User: The target is a C-type lysozyme inhibitor domain-containing protein from Synechococcales: MGSSLWRPVLGLLLLQNAVLAVEGEPNPVQPRTMQCRFEGGTWRSSRVADYGSAIELEHPDGSTMTYHFAVDTAPPLGGEAVDNQGSRWLIAKQPAPYQLSFRMASSGRTIDCRS

The starting binder is a nanobody: QVQLQESGGGLVQAGGSLRLSCAASRSISSAVFMNWYRQPPGMQRELVATIRSRGNTNYADSVKGRFTISRDRARNTVYLQMNSLKPEDTGVYYCNALLYDSSLGRYVYYWGQGTQVTVSS

This is the structural model for those sequences.
């Protein structure tokens, strides 16, 4: 008589994915290298990190400029942004292939980046 | 999720000082940026100061030399020290932080509710 019976299904106590949110989670965005052109100059390698609502861009002098979009949510095609010195920019994102174009409102200064 | 709460605003005479605090409900050590913005009466919100995760700071030209952003990681708090205040510094001051939200799979800005700063002449 094998009462193969049923057995209470405790097993699962069933630890479904008890994933706890961990403070200090790793930053999943990694900078990528793009080819960027400043003011229509030569194309050069620059590191770019696109966080959605903000972009970090390495400039030719090795400094990193940050651009914060004016809206609270990540604009998929770009929009108005302010850099970390207070200057205003219009930034366009092209998602495929990934490209960026930056135009400074006050001077018309430009930056273009391509994959 | 993180909640941010600003404090330290108030009424001050021109030439005076205030220190604003932005306390976070959990660790902000992974924030890419912490920012202070201000919204003057009847105007758009404007970026005032930024502190990056590595500690680098940047300021709007209108406040350079007068304002200092700093962070206390142990208290999960960002500060804005405001010296030599002018009437044009009047407005609601907001902090925000850019953090990865794992449930959404993207970076999100988290905002405080703001603190009023009024500088009288």
């Amino acid at each position: 008589m094998g009462s193969s019976l049923w057995r209470p299904v405790l097993g699962l106590l069933l630890l479904q994915n008890a994933v706890l949110a961990v403070e200090g989670e790793p930053n999943p965005v990694q900078p990528r290298t793009m080819q960027c052109r400043f003011e229509g100059g030569t194309w050069r390698s620059s590191r770019v990190a696109d966080y959605g609502s903000a972009i970090e861009l390495e400039h030719p002098d090795g400094s990193t400029m940050t651009y914060h979009f004016a809206v609270d949510t990540a604009p998929p095609l770009g929009g108005e942004a302010v850099d970390n010195q207070g200057s205003r920019w219009l930034i366009a994102k092209q998602p495929a292939p990934y490209q960026l174009s930056f135009r400074m409102a006050s001077s018309g200064r430009t930056i273009d980046c391509r994959s | 999720q993180v909640q941010l709460q600003e404090s330290g605003g108030g009424l001050v005479q021109a030439g005076g000082s205030l220190r604003l605090s932005c306390a976070a409900s959990r660790s902000i050590s992974s924030a890419v940026f912490m920012n202070w913005y201000r919204q003057p009466p009847g105007m758009q919100r404007e970026l005032v100061a930024t502190i990056r995760s590595r500690g680098n700071t940047n300021y709007a030209d209108s406040v350079k030399g007068r304002f200092t952003i700093s962070r206390d990681r142990a208290r999960n708090t960002v500060y804005l020290q405001m010296n030599s205040l002018k009437p044009e510094d009047t407005g609601v001051y907001y902090c925000n932080a850019l953090l990865y939200d794992s449930s959404l799979g993207r970076y999100v800005y988290y905002w405080g509710q703001g603190t009023q700063v009024t500088v009288s002449s």

What is the site like?

Reply: It spans target strands carrying Glu56, Thr66 and His68, and loops carrying Glu23 to Val29, Tyr51, Ser53, Asp72 and Asn84. Numbering runs sequentially along each chain, not by an antibody scheme. Every structure and outcome here is computed, with no experimental check.

User: The starting nanobody has no reliable placement, so its CDR3 residue Leu98 has no known partner. Is my colleague right that L98Y binds more poorly?

Reply: Yes, predicted binding is poorer. The mutant cannot be placed reliably either, so contacts offer no explanation. The start remains the incumbent, the best design so far and the basis for each new mutant.

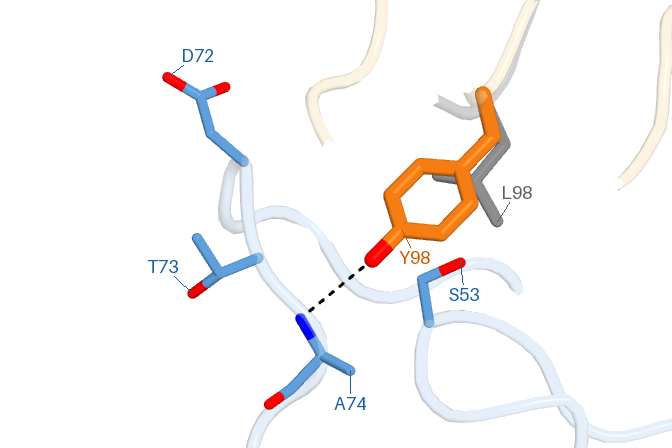
L98Y near target Ser53 and Asp72, with the old binder overlaid on the new pose (old side chain gray, new orange, target blue). Each close-up shows one of several predicted models, with close polar atoms joined by dashes; the text follows the consensus of the predictions, so the two can differ.

User: Binder Tyr109 also lacks a defined partner. Does Y109R bring stronger binding?

Reply: Yes, stronger binding is predicted, and this becomes the incumbent. The nanobody now settles on the target, with Arg109 forming a salt bridge to target Asp72 and hydrogen bonds to the backbone of Ser53, Phe69 and Val71. A long, positive hydrogen-bond donor probably suits this mix of carboxylate and backbone oxygens.

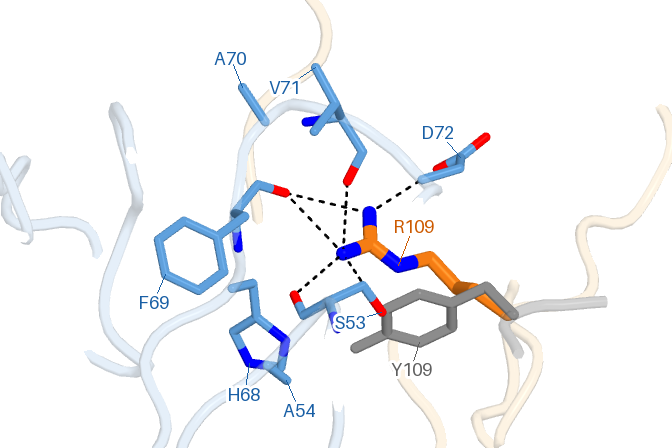
Y109R with target Ser53, Phe69, Val71 and Asp72.

User: In CDR2, Asn58 hydrogen-bonds to target Asn84. I wonder whether N58S makes a weaker binder.

Reply: Not weaker, just about equivalent in the predictions, so the incumbent stays. Serine keeps that bond, suggesting either small polar residue serves here. Binder Asp61 gains a backbone bond to target Gln85, without evident benefit.

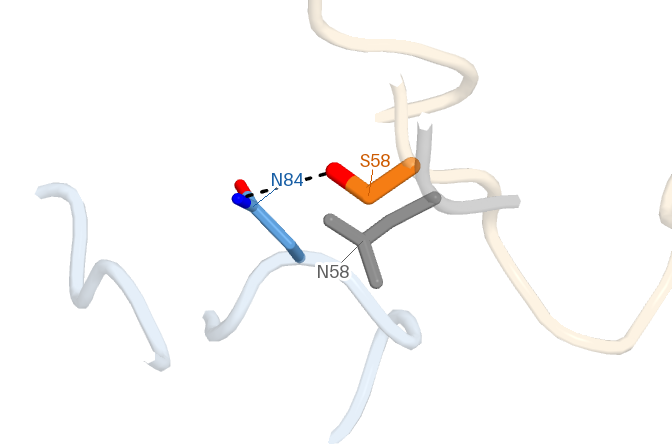
N58S beside target Asn84.

User: In CDR3, Tyr100 rests on target Pro28 and Arg109 pairs with Asp72. How's binding affected by Y100I with R109L?

Reply: Very negatively, as modelled. The binder loses its defined placement. Leucine cannot replace arginine's polar bonds, a plausible cause, though removing the tyrosine ring may also count.

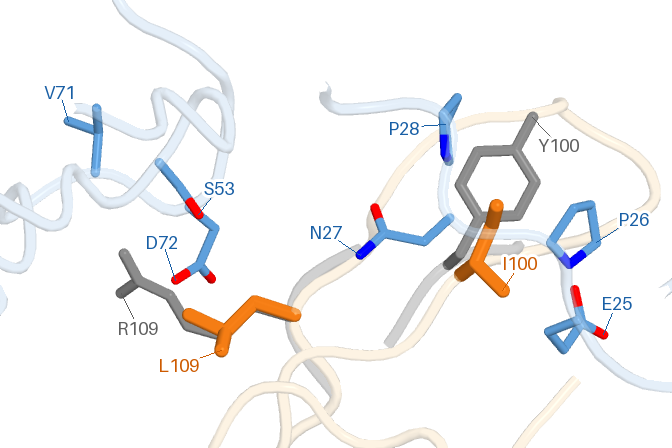
R109L and Y100I laid onto the earlier pose, with target Pro28, Ser53 and Asp72.

User: Tyr107 in CDR3 hydrogen-bonds to target Asn27 and lies against Pro28, Val29 and Tyr51. Should I expect Y107S to leave binding intact?

Reply: Expect it to become much worse. No dependable pose remains. Serine keeps a hydroxyl but is probably too short to cover the surface that the ring does.

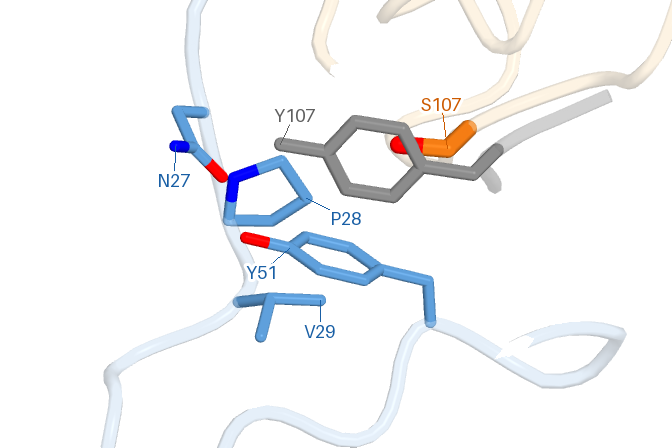
Y107S laid onto the earlier pose, with target Asn27, Pro28, Val29 and Tyr51.

User: Asn35 in CDR1 grazes target His68. My colleague thinks N35Q, with Y107L replacing that same ring, binds more poorly. Is that true?

Reply: Yes, far more poorly by prediction, and again the placement is uncertain. A hydrophobic side chain alone may not suffice at binder position 107, but the glutamine could share the blame.

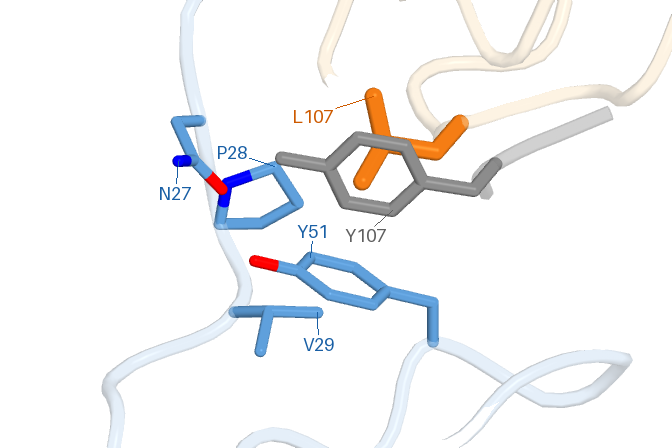
Y107L laid onto the earlier pose, with target Asn27, Pro28, Val29 and Tyr51.

User: In CDR1, Val32 leans on target Tyr51, while Asn35 hardly reaches His68. Does V32I with N35L strengthen binding?

Reply: Yes, computed binding strengthens, and both changes carry forward. Ile32 touches target Glu25 as well as Tyr51, and Leu35 sits against His68. Binder Arg52 gains bonds to Glu25 and Tyr51, while binder Thr50 lets go of Asn84. Fuller hydrophobic packing is a likely reason, though neither change is isolated.

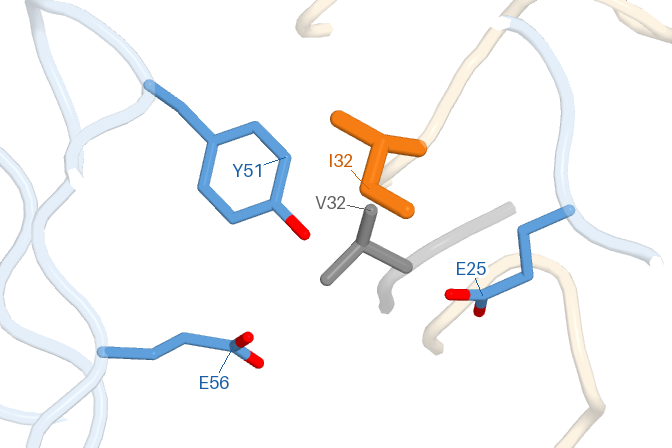
V32I with target Glu25, Tyr51 and Glu56.

User: Arg52 in CDR2 forms salt bridges with target Glu25 and Glu56, and binder Arg109 now engages Ser53, His68, Phe69 and Asp72. Might R52K with R109T make a weaker binder?

Reply: Yes, a weaker one is predicted. Lys52 keeps only the Glu56 bridge, and Thr109 only a hydrogen bond to Ser53. Threonine seems too short to maintain arginine's network, although either change could contribute.

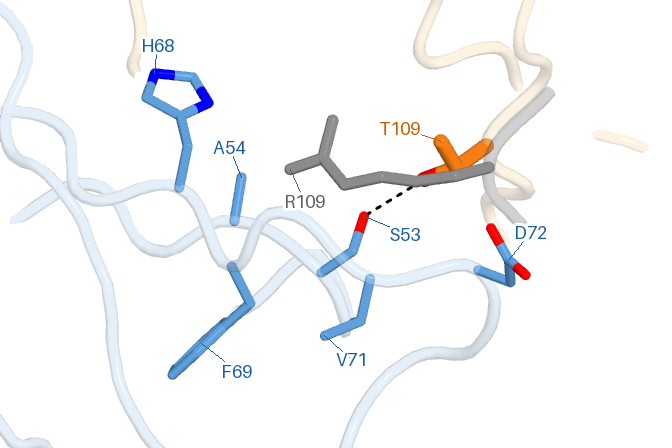
R109T with target Ser53, His68, Phe69 and Asp72.

User: How's binding affected when R52K, at that same bridging arginine, comes with N58S, where the asparagine rests on target Asn84?

Reply: Positively, in the predictions, giving a new incumbent. Lys52 bridges to target Glu56, and Ser58 hydrogen-bonds to both the backbone and side chain of Asn84. That may outweigh the contacts lost with target Glu25, though N58S alone is neutral in the earlier setting. The result also points to R109T as the previous mutant's likelier problem.

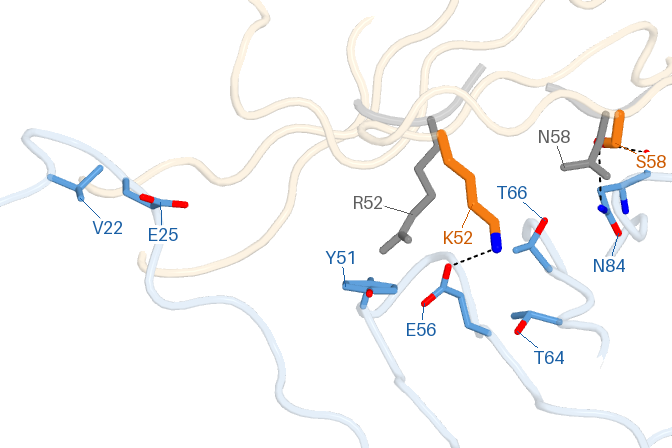
R52K and N58S with target Glu25, Glu56 and Asn84.

User: Binder Ile32 touches target Tyr51, and its neighbour Phe33 lies across Tyr51, Ala54, Glu56, Thr66 and His68. Should I expect I32Y with F33H to preserve binding or change it?

Reply: Change it, much for the worse, as modelled. No trustworthy pose emerges. Tyrosine may crowd position 32, and the more polar histidine may be a poor substitute for phenylalanine against the strands.

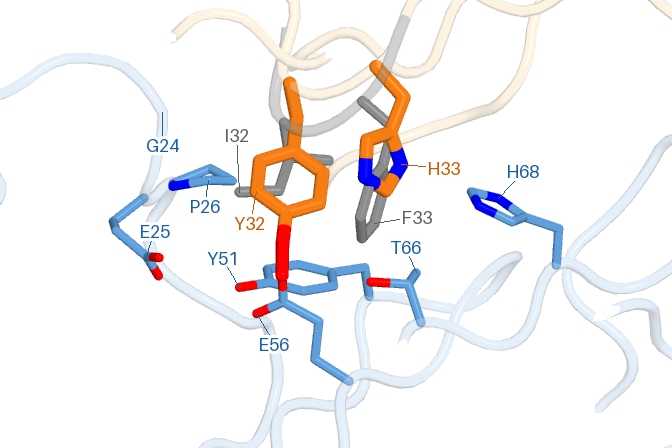
F33H and I32Y with target Tyr51, Glu56, Thr66 and His68.

User: Ser30 in CDR1 has no lasting contact, and Tyr59 in CDR2 only brushes target Asn84 and Gln85. Is my colleague right that S30H with Y59L binds more poorly?

Reply: No, it is predicted to bind more strongly and becomes the incumbent. His30 rests on target Gly24 and hydrogen-bonds to its backbone, while Leu59 stays marginal. Binder Tyr100 and Tyr107 regain contact with Pro28 and a bond to Asn27, respectively. A better hold on this target loop may explain the gain, but a role for Leu59 cannot be excluded.

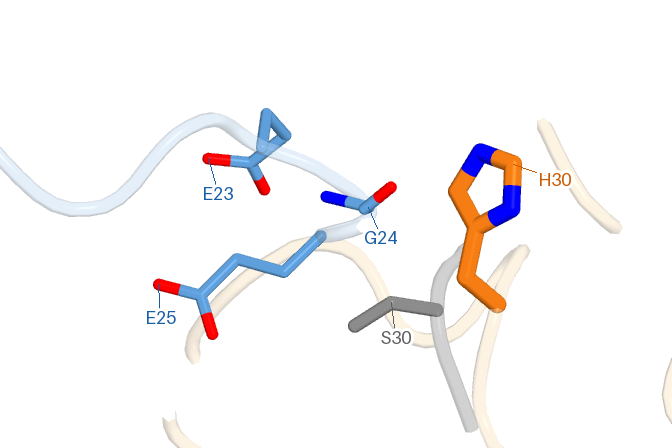
S30H near target Glu23, Gly24 and Glu25, with the old binder overlaid on the new pose.

User: Does binding strengthen with H30P, at that Gly24 contact, plus L104F, at a CDR3 residue with no regular partner?

Reply: No, predicted binding weakens. Pro30 touches target Pro26 instead, and Phe104 finds no steady partner. Proline cannot donate a hydrogen bond, so losing the link to Gly24 is a reasonable suspect.

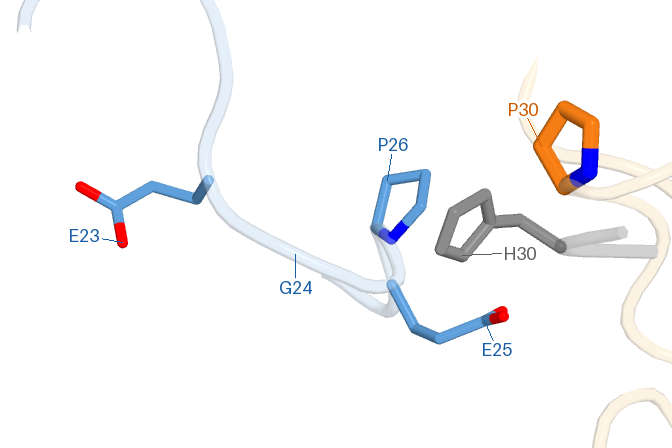
H30P with target Gly24, Glu25 and Pro26.

User: Binder Ser58 bonds to target Asn84, and Leu59 skims Asn84 and Gln85. Could you tell me whether reverting both, S58N with L59Y, makes a weaker binder?

Reply: Yes, a far weaker one by prediction. Asn58 keeps the bond to the Asn84 side chain but not its backbone, Tyr59 remains peripheral, and binder Arg109 comes off target Asp72. These modest differences do not fully explain so large a drop.

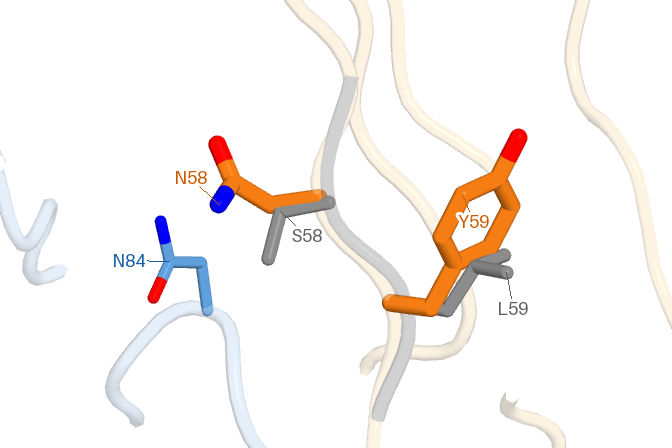
S58N and L59Y beside target Asn84.

User: Binder Phe33 now covers target Tyr51, Ala54, Thr66 and His68. How's binding affected by F33S?

Reply: Very negatively, in the computed result. Ser33 scarcely reaches His68, and binder Ser58 loses its hydrogen bonds to Asn84. As this change comes alone, it is good evidence that the ring anchors the modelled interface.

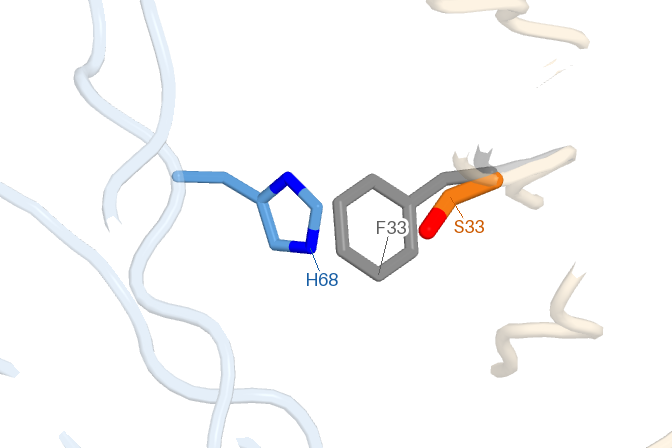
F33S near target His68, with the old binder overlaid on the new pose.

User: Binder Leu35 sits on target His68, while Tyr107 bonds to Asn27 and touches Val29 and Tyr51. Should L35Y with Y107F leave binding intact?

Reply: No, expect a large change for the worse. Tyr35 adds a hydrogen bond to His68, and Phe107 keeps the ring packing but loses the Asn27 bond. The missing hydroxyl or the extra bulk at position 35 could be responsible, so a new hydrogen bond is no guarantee of improvement.

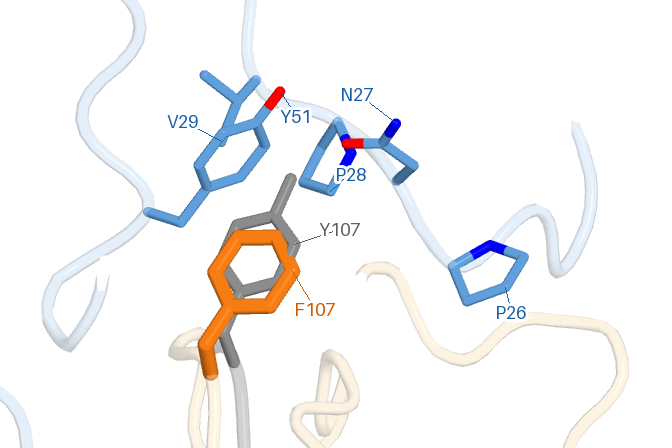
Y107F with target Asn27, Pro28, Val29 and Tyr51.

User: My colleague thinks Y107V alone, replacing that partner of target Asn27, Val29 and Tyr51, binds more poorly. Do you agree?

Reply: Yes, the prediction sides with your colleague. Val107 only grazes Val29 and Tyr51 and has no bond to Asn27. Some contacts of binder Phe33, Ser58 and Arg109 also disappear. Tyrosine's combination of reach, ring and hydroxyl appears hard to replace.

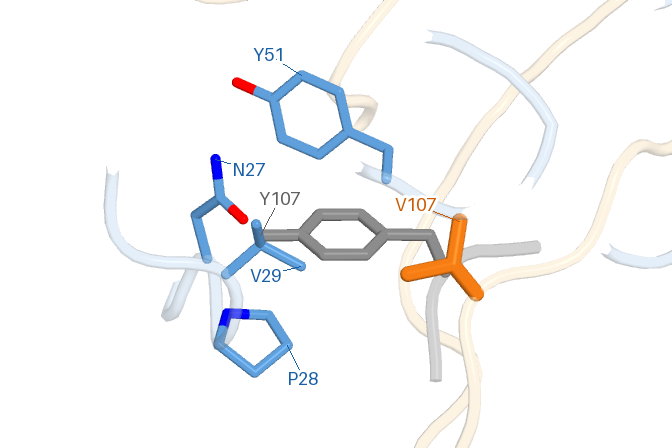
Y107V with target Asn27, Val29 and Tyr51.

User: Arg26 in CDR1 has no consistent contact, while binder Arg109 bonds to target Ser53 and His68 and lies against Asp72. Does R26Y with R109V bring stronger binding?

Reply: No, modelled binding weakens sharply. Tyr26 stays unengaged, and Val109 makes only glancing contact with Ser53 and Asp72. Loss of the arginine's polar network is the likelier cause, in keeping with the leucine and threonine mutants, though each includes another change.

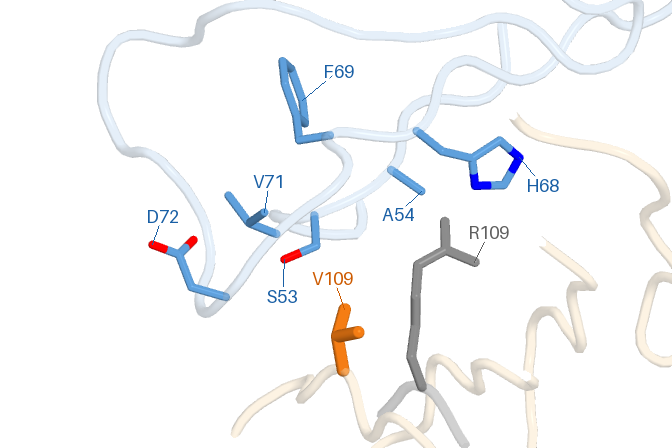
R109V with target Ser53, His68 and Asp72.

User: Binder Ile32 rests on target Tyr51, and Leu104 has no stable partner. I wonder whether I32W with L104M makes a weaker binder.

Reply: Yes, a much weaker one is predicted. The pose shifts, neither new residue holds a target contact, and binder Phe33 and Ser58 lose some of theirs. Tryptophan is probably too bulky for the space that isoleucine fills.

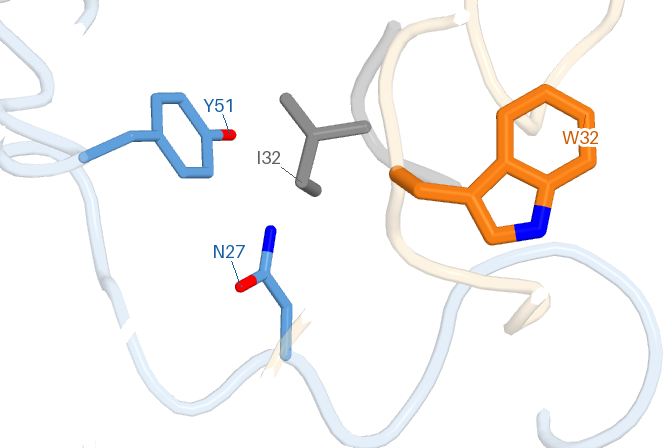
I32W with target Asn27 and Tyr51.

User: Binder Phe33 spans target Tyr51, Ala54, Thr66 and His68, and Ser102 in CDR3 hydrogen-bonds to Glu25. Should I expect F33Y with S102G to leave binding intact, or change it?

Reply: Change it, for the worse, according to the prediction. Tyr33 hydrogen-bonds to target Thr66 and Asn84 but leaves Tyr51 and Ala54, and binder Ser58 loses its bonds to Asn84. Gly102 no longer holds Glu25. The added hydroxyl may compete with Ser58, though the lost serine could matter as much.

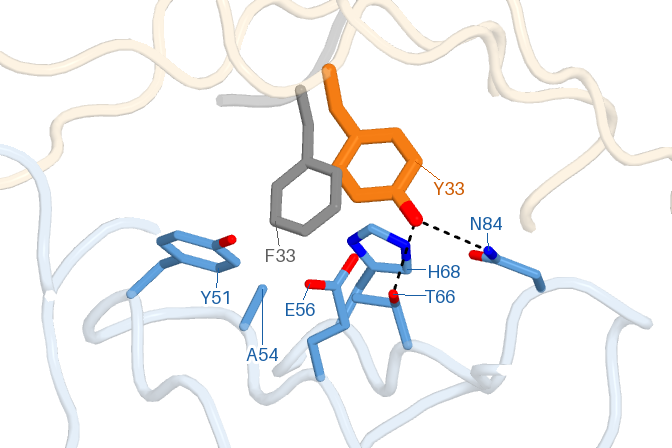
F33Y with target Tyr51, Ala54, Thr66, His68 and Asn84.

User: Which design comes out best overall?

Reply: The incumbent carrying S30H, V32I, N35L, R52K, N58S, Y59L and Y109R. It has a confidently modelled interface and is predicted to bind far better than the start. Its sequence is: QVQLQESGGGLVQAGGSLRLSCAASRSISHAIFMLWYRQPPGMQRELVATIKSRGNTSLADSVKGRFTISRDRARNTVYLQMNSLKPEDTGVYYCNALLYDSSLGRYVRYWGQGTQVTVSS

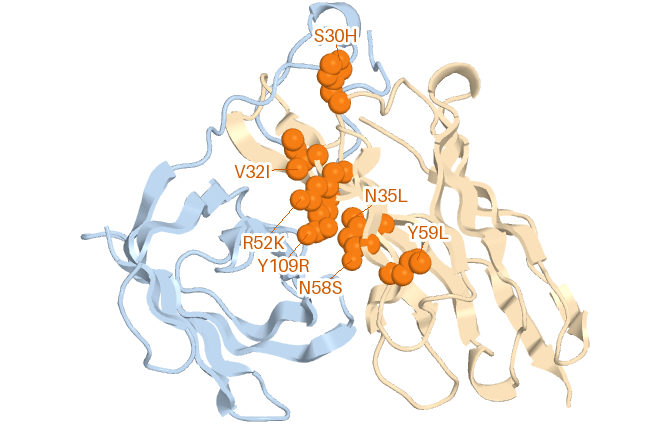
The final complex, with the target pale blue, the binder pale orange and side chains that differ from the start as orange spheres.

User: What does this target want from a binder?

Reply: The predictions favor a hydrophobic CDR1 patch against target Tyr51 and His68, with phenylalanine at binder position 33 and medium aliphatic side chains at 32 and 35. In CDR3 they favor tyrosine at 107, for target Asn27, Val29 and Tyr51, and arginine at 109, reaching Ser53, His68 and Asp72. Single changes support positions 33, 107 and 109 most directly.

Around these they favor polar links, on evidence from paired changes: binder His30 to target Gly24, Lys52 to Glu56, Ser58 to Asn84 and perhaps Ser102 to Glu25. They disfavor shrinking residues 33, 107 or 109. Less certainly, they also disfavor large aromatics at 32 or 35, more polar rings at 33 and proline at 30.